# A nanobody along a strand of HypA

A glutamate sat midway along a β-strand near the C-terminus of the target, offering a charged side chain amid nonpolar neighbours. The target was HypA, a bacterial protein that helps incorporate nickel into hydrogenase.

Target sequence: MHELSLLNDLFKKIETVVMDNNAERATHVTVQLGALAHISPNHLREHFDQAKPGTSAENADLEVHLTEQNHPQAQDIMLESIEVE

Starting nanobody: QLQLVESGGGLVQAGGSMRLSCAASRNVVGVYLGWHRQAPGKQRELVAKILDSSTILADSVKGRFTISRDNTKNTVYLQMNSLKVEDTAVYYCAAEGRFSGKTYWGQGTQVTVSS

The two are predicted to dock like this:
């Protein structure tokens, strides 16, 4: 359930960036996944794909980068950047 | 991976002008794009950065430097006017994630201001 809260926060940040850039939707989303987070990249992608319908990211691909273990937010999912249209 | 390529550096006399360009390999948003510089024996310092239409400039360059972004070319520019010897440094293009804090760096371009 903690993973769902992190994912909801991620989608809120995606929406903020889409709106701030006057875009219609996200087409590609890049995230930093904490090396100490208890979710694999494949599980994160699966949850993202299940949650993205109805959001600005409905048709977006997800790119996942793992952080270093000593990163201050090594237990988080952090939006790195997006591409929009 | 996001890649950044700087161009435009070189030698210029004090009082002169120079324009730096940085091309990003992807047209990304949600990041600060900008410039840092590092003079010999000093720490790297922010010069200017831009997010959307908002800009931040270091106090030492306000009124002399301007930063802009061309979203259609995925390029950020640093216009440097009224250059001083103190502006001599390696200038690095940087992309910093607004939320992640992850920073991608270019290889740097030398700017040398001679008196």

Every structure and every effect on binding described here came from computational prediction, with nothing measured. Residues are numbered sequentially along each chain, not by an antibody scheme.

That glutamate was Glu80, in the target strand running from Met78 to Val84. Initially, the binder's CDR1 loop lay against the Val84 end and CDR3 against the other, while CDR2 approached a neighbouring helix.

## The loops around the strand and helix

The first variant combined N27S with Y104T and ranked lower than the starting design. Binder Asn27 had only grazed the target, whereas Ser27 made a backbone hydrogen bond with target Val84 in a shifted pose. Thr104, however, lost the tyrosine's hydrogen bonds to target His65 and Glu80, and binder Arg26 lost its salt bridge to target Glu63. These losses may have outweighed the gain.

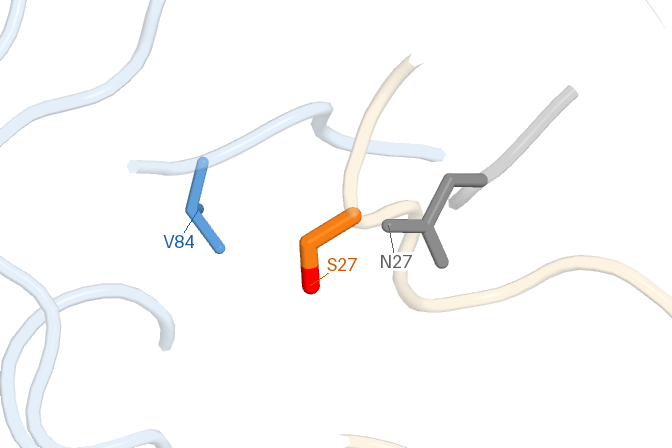
N27S is shown beside target Val84, with the old side chain gray, the new one orange and target residues blue. Dashes in these pictures mark polar contacts in a single prediction; the text follows the consensus of the predictions, so the two can differ.

With V28M and D52Y, predicted affinity fell sharply. Binder Val28 had rested against target Ser81, and Asp52 had hydrogen-bonded to target Asn21, despite lying near the like-charged Asp20. The variant could not be placed reliably, so crowding by the larger side chains was only a possible explanation.

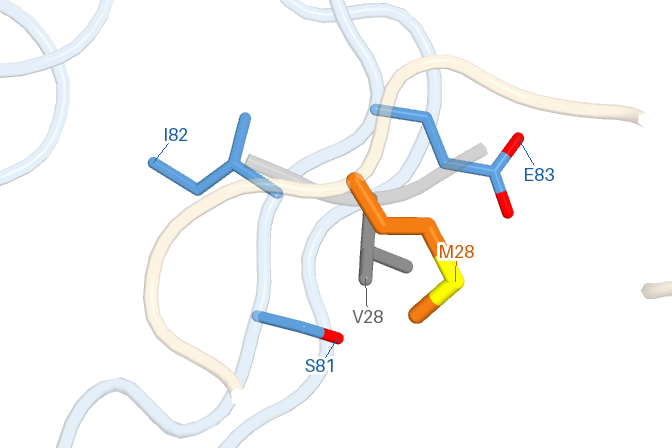
V28M is shown with target Ser81, Ile82 and Glu83.

N27D with F99S was predicted to bind far worse. Binder Phe99 had lain against target Lys13, Val17 and Leu79, a surface that serine is too small to cover. Asp27 also brought negative charge near target Glu83. Either could have mattered, but no dependable pose emerged.

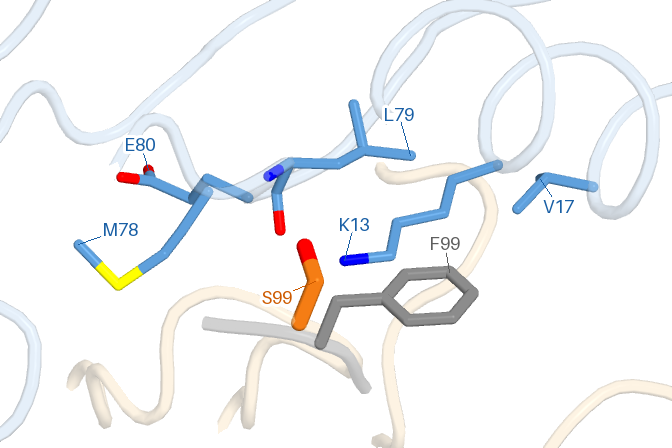
F99S is overlaid on the earlier pose, near target Lys13, Val17 and Leu79.

The pair D52F and F99Y ranked far lower as well. Phenylalanine at binder position 52 could not make the aspartate's hydrogen bond, and Tyr99 added a hydroxyl to a ring that had faced a largely nonpolar patch. The placement was too uncertain to distinguish these effects, and the starting design remained the running best.

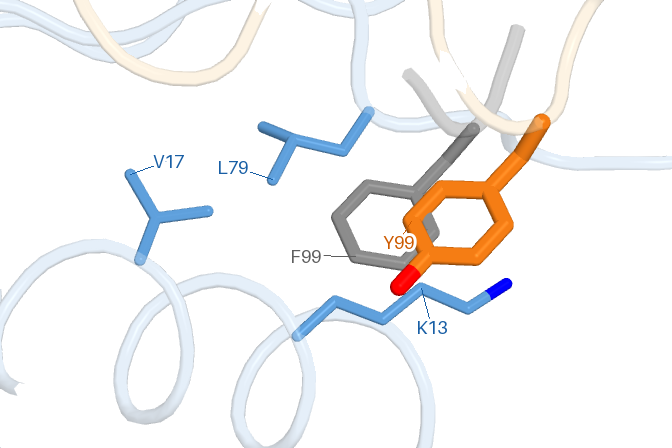
F99Y is overlaid on the earlier pose, with target Lys13, Val17 and Leu79.

N27H together with G97H was expected to enhance affinity, and became the running best. Binder His27 touched target Asn21 and Val84 and paired its backbone with Val84. Where Gly97 had scarcely reached target Glu80, His97 settled against Thr30, His65 and Glu80 and hydrogen-bonded to Ser81. As the pose shifted, binder Arg98 gained hydrogen bonds to target Leu79 and Glu80, though a few CDR1 contacts were lost. Filling two underused positions plausibly helped, but neither mutation was tested alone.

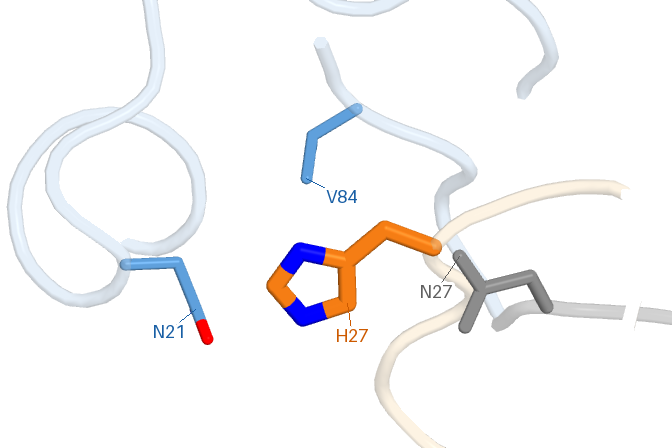
N27H is shown with target Asn21 and Val84.

## CDR1 and the surface beside target Val17

Adding H27T and V29P to this design lowered predicted affinity greatly. Binder Val29 had touched target Val17 and shared a backbone hydrogen bond with Ile82. Proline lacks an amide hydrogen and restricts the backbone, so it may have disrupted that pairing, while Thr27 gave up the histidine ring. No trustworthy pose was available to check this.

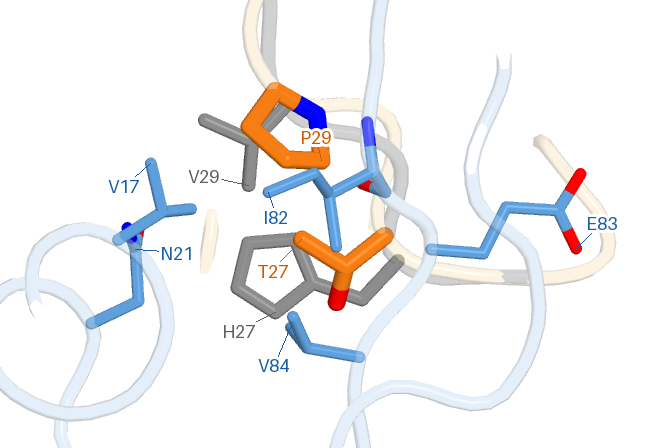
V29P and H27T are overlaid on the earlier pose, near target Val17, Asn21, Ile82 and Val84.

The variant carrying G30I and S54L ranked higher, and both mutations were carried forward. Binder Gly30 had made little contact, but Ile30 reached target Val17 in the helix and Leu79 through Ile82 in the strand. Binder Val29 traded Val17 for target Asn21, Ile82 and Val84. Position 54 had no lasting contact before or after, making the hydrophobic packing of Ile30 the likelier, though unproven, cause.

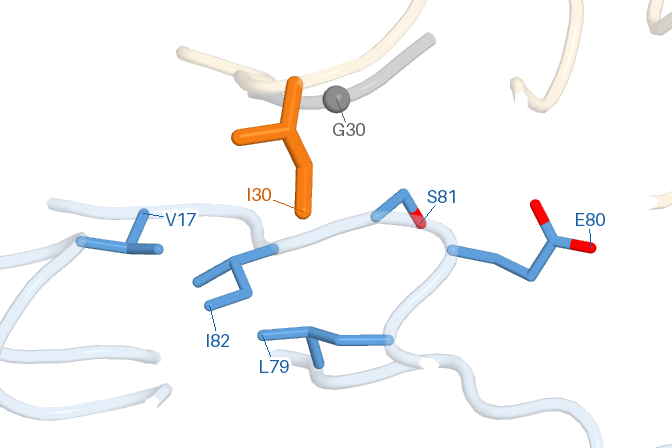
G30I is shown with target Val17 and Leu79 through Ile82.

I30F plus S100R was expected to give a much weaker binder than the new running best. Phenylalanine may have been too bulky for the space Ile30 filled. Binder Ser100 had hydrogen-bonded to target Glu80 through both backbone and side chain, a compact arrangement that arginine might not reproduce despite its complementary charge. The variant had no reliable pose.

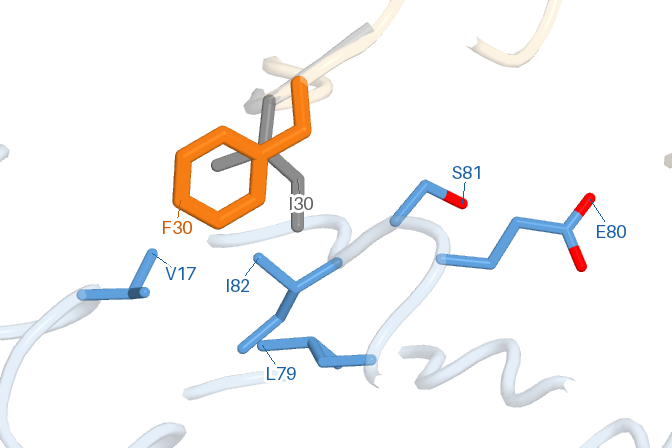
I30F is shown with target Val17 and Leu79 through Ile82.

After V28I and V31K, predicted affinity dropped steeply. The two binder valines had leaned on target Glu83 and Ser81, respectively. Isoleucine added only one carbon, whereas lysine brought a long, charged chain, but the uncertain placement left the cause unresolved.

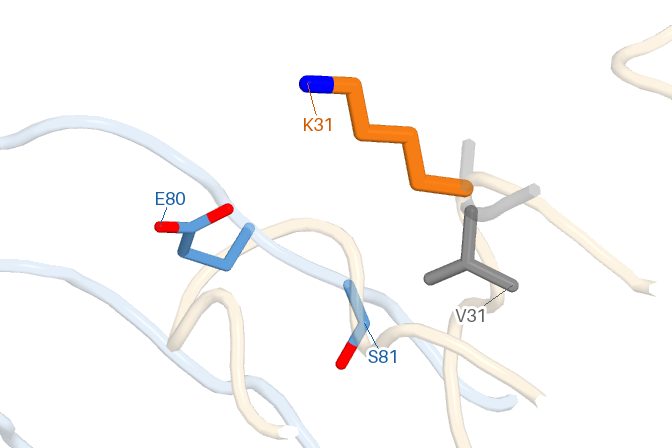
V31K is overlaid on the earlier pose, beside target Glu80 and Ser81.

## The strand from target Met78 to Val84

H27N combined with S100T ranked far below the running best. The first mutation removed the binder ring that had rested on target Val84, and the second added a methyl group beside the hydroxyl that bonded to target Glu80. Although both seemed modest, the complex could no longer be modelled with confidence.

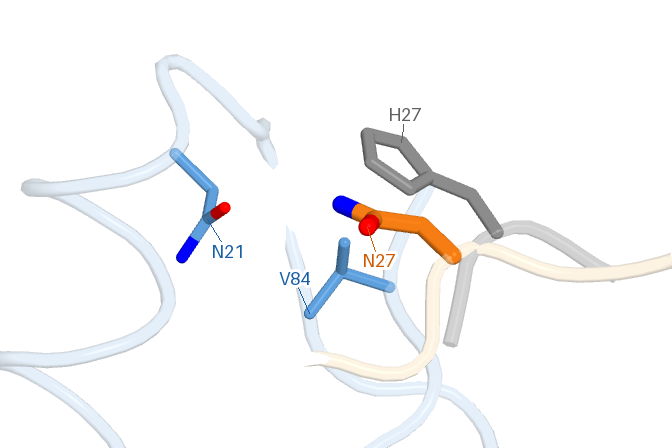
H27N is shown with target Asn21 and Val84.

Paired instead with H97Y, H27N was predicted to bind worse than the running best. Binder Asn27 kept the backbone bond to target Val84 but lost the packing, and Tyr97 touched target Glu80 and Ser81 in place of Thr30 and Glu80. Binder Val28, Val31 and Lys102 also lost contacts. Because this setback was smaller, Thr100 probably contributed to the previous one.

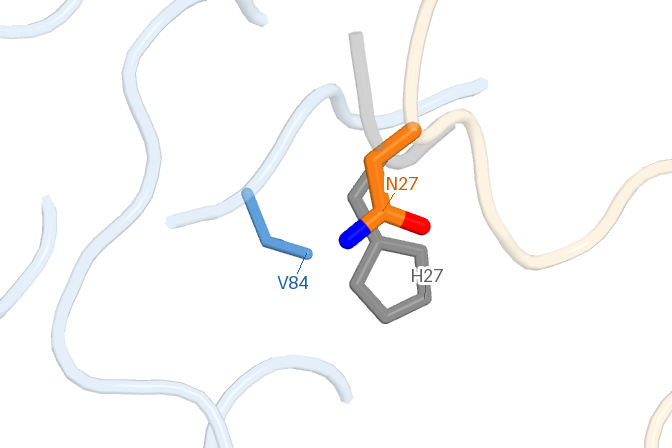
H27N is shown beside target Val84.

With L57Y and F99H, predicted affinity rose, and the variant became the running best. Like the phenylalanine, binder His99 lay against target Met78 and Glu80 and bonded to Glu80 through its backbone, although it no longer touched Leu79. Neither residue at binder position 57 made a persistent contact. The contacts did not explain this gain.

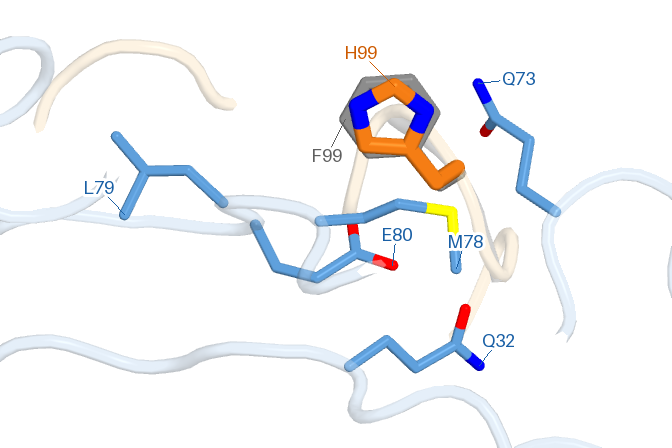
F99H is shown with target Gln32, Gln73 and Met78 through Glu80.

## Around target Leu79 and Glu80

V31A and R98K together were expected to reduce affinity greatly. Alanine offered less surface to target Ser81 than binder Val31 had. Binder Arg98 had hydrogen-bonded to the backbone of target Leu79, and lysine kept its charge without its reach or geometry. Both explanations remained tentative because no convincing pose was found.

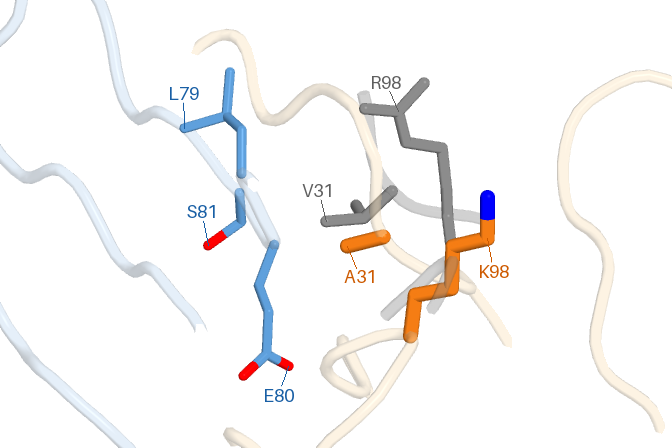
R98K and V31A are shown with target Leu79, Glu80 and Ser81.

I30G and H99F restored two starting residues, and the variant ranked far lower. Binder Phe99 retained the histidine's contacts and added a backbone hydrogen bond to target Gln32. Gly30 lost nearly all the isoleucine's packing, and binder Val29 moved back toward target Val17. This supported a role for Ile30 without isolating it.

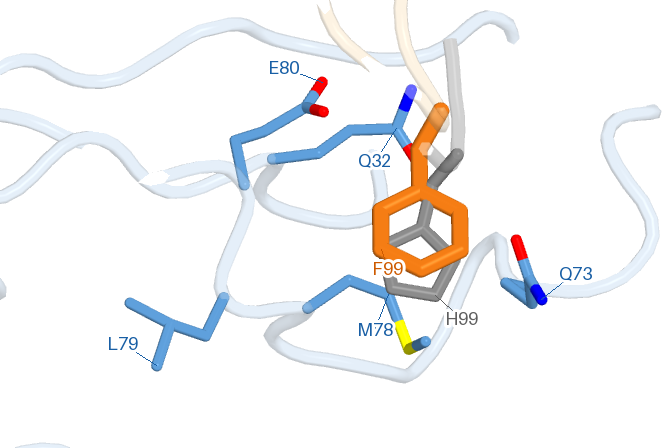
H99F is shown with target Gln32, Gln73 and Met78 through Glu80.

The variant with V28I and S100F was expected to be a weaker binder. Ile28 added contact with target Ser81, and Phe100 spread across target Thr30, Gln32, His65 and Glu80. Yet binder positions 98 and 100 lost their hydrogen bonds to Glu80. New polar contacts from binder His97, His99 and Lys102 apparently did not compensate, suggesting that broader contact need not mean a better fit.

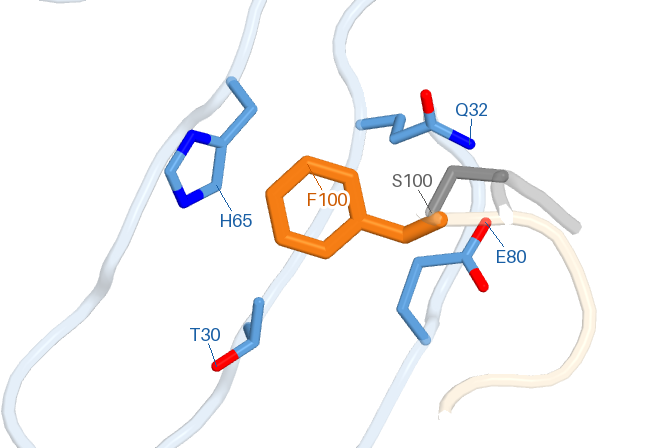
S100F is shown with target Thr30, Gln32, His65 and Glu80.

I30R with H99W was predicted to bind far worse. Of the isoleucine's partners, binder Arg30 kept only target Leu79, consistent with a charged chain fitting poorly on a nonpolar patch. Trp99 still touched target Met78 and Glu80 but lost the backbone hydrogen bond, and binder Val29 and Val31 also lost contacts.

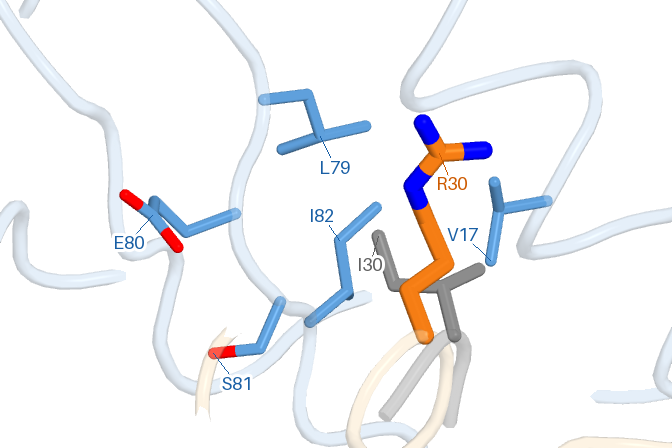
I30R is shown with target Val17 and Leu79 through Ile82.

## The interface as a whole

The overall best design carried N27H, G30I, S54L, L57Y, G97H and F99H. It ranked far higher than the start, with a confidently predicted interface.

Final nanobody: QLQLVESGGGLVQAGGSMRLSCAASRHVVIVYLGWHRQAPGKQRELVAKILDSLTIYADSVKGRFTISRDNTKNTVYLQMNSLKVEDTAVYYCAAEHRHSGKTYWGQGTQVTVSS

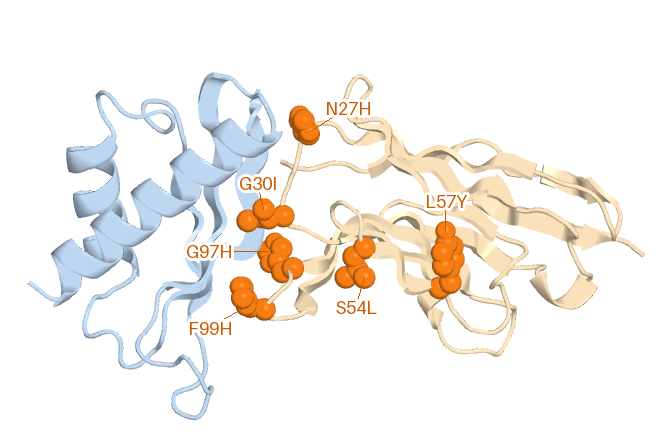
The final complex is shown with the target pale blue, the binder pale orange and side chains differing from the start as orange spheres.

The predictions favored a binder that followed the target strand with both CDR1 and CDR3, although paired mutations left each individual preference an inference. In CDR1, this meant backbone pairing from His27 and Val29 to target Val84 and Ile82, compact valines at positions 28 and 31, and a branched aliphatic side chain at position 30 spanning target Val17 and the strand. In CDR3, they favored histidines at positions 97 and 99, arginine at 98 reaching the backbone of target Leu79, and a small serine at 100, with residues 98 to 100 all hydrogen-bonding to target Glu80. CDR2 made no steady contact in the final model.

The changes to avoid, by these predictions, were proline in the paired CDR1 backbone, glycine or an aromatic or charged residue at position 30, and larger side chains at position 100 that could disturb the hydrogen bonds around target Glu80.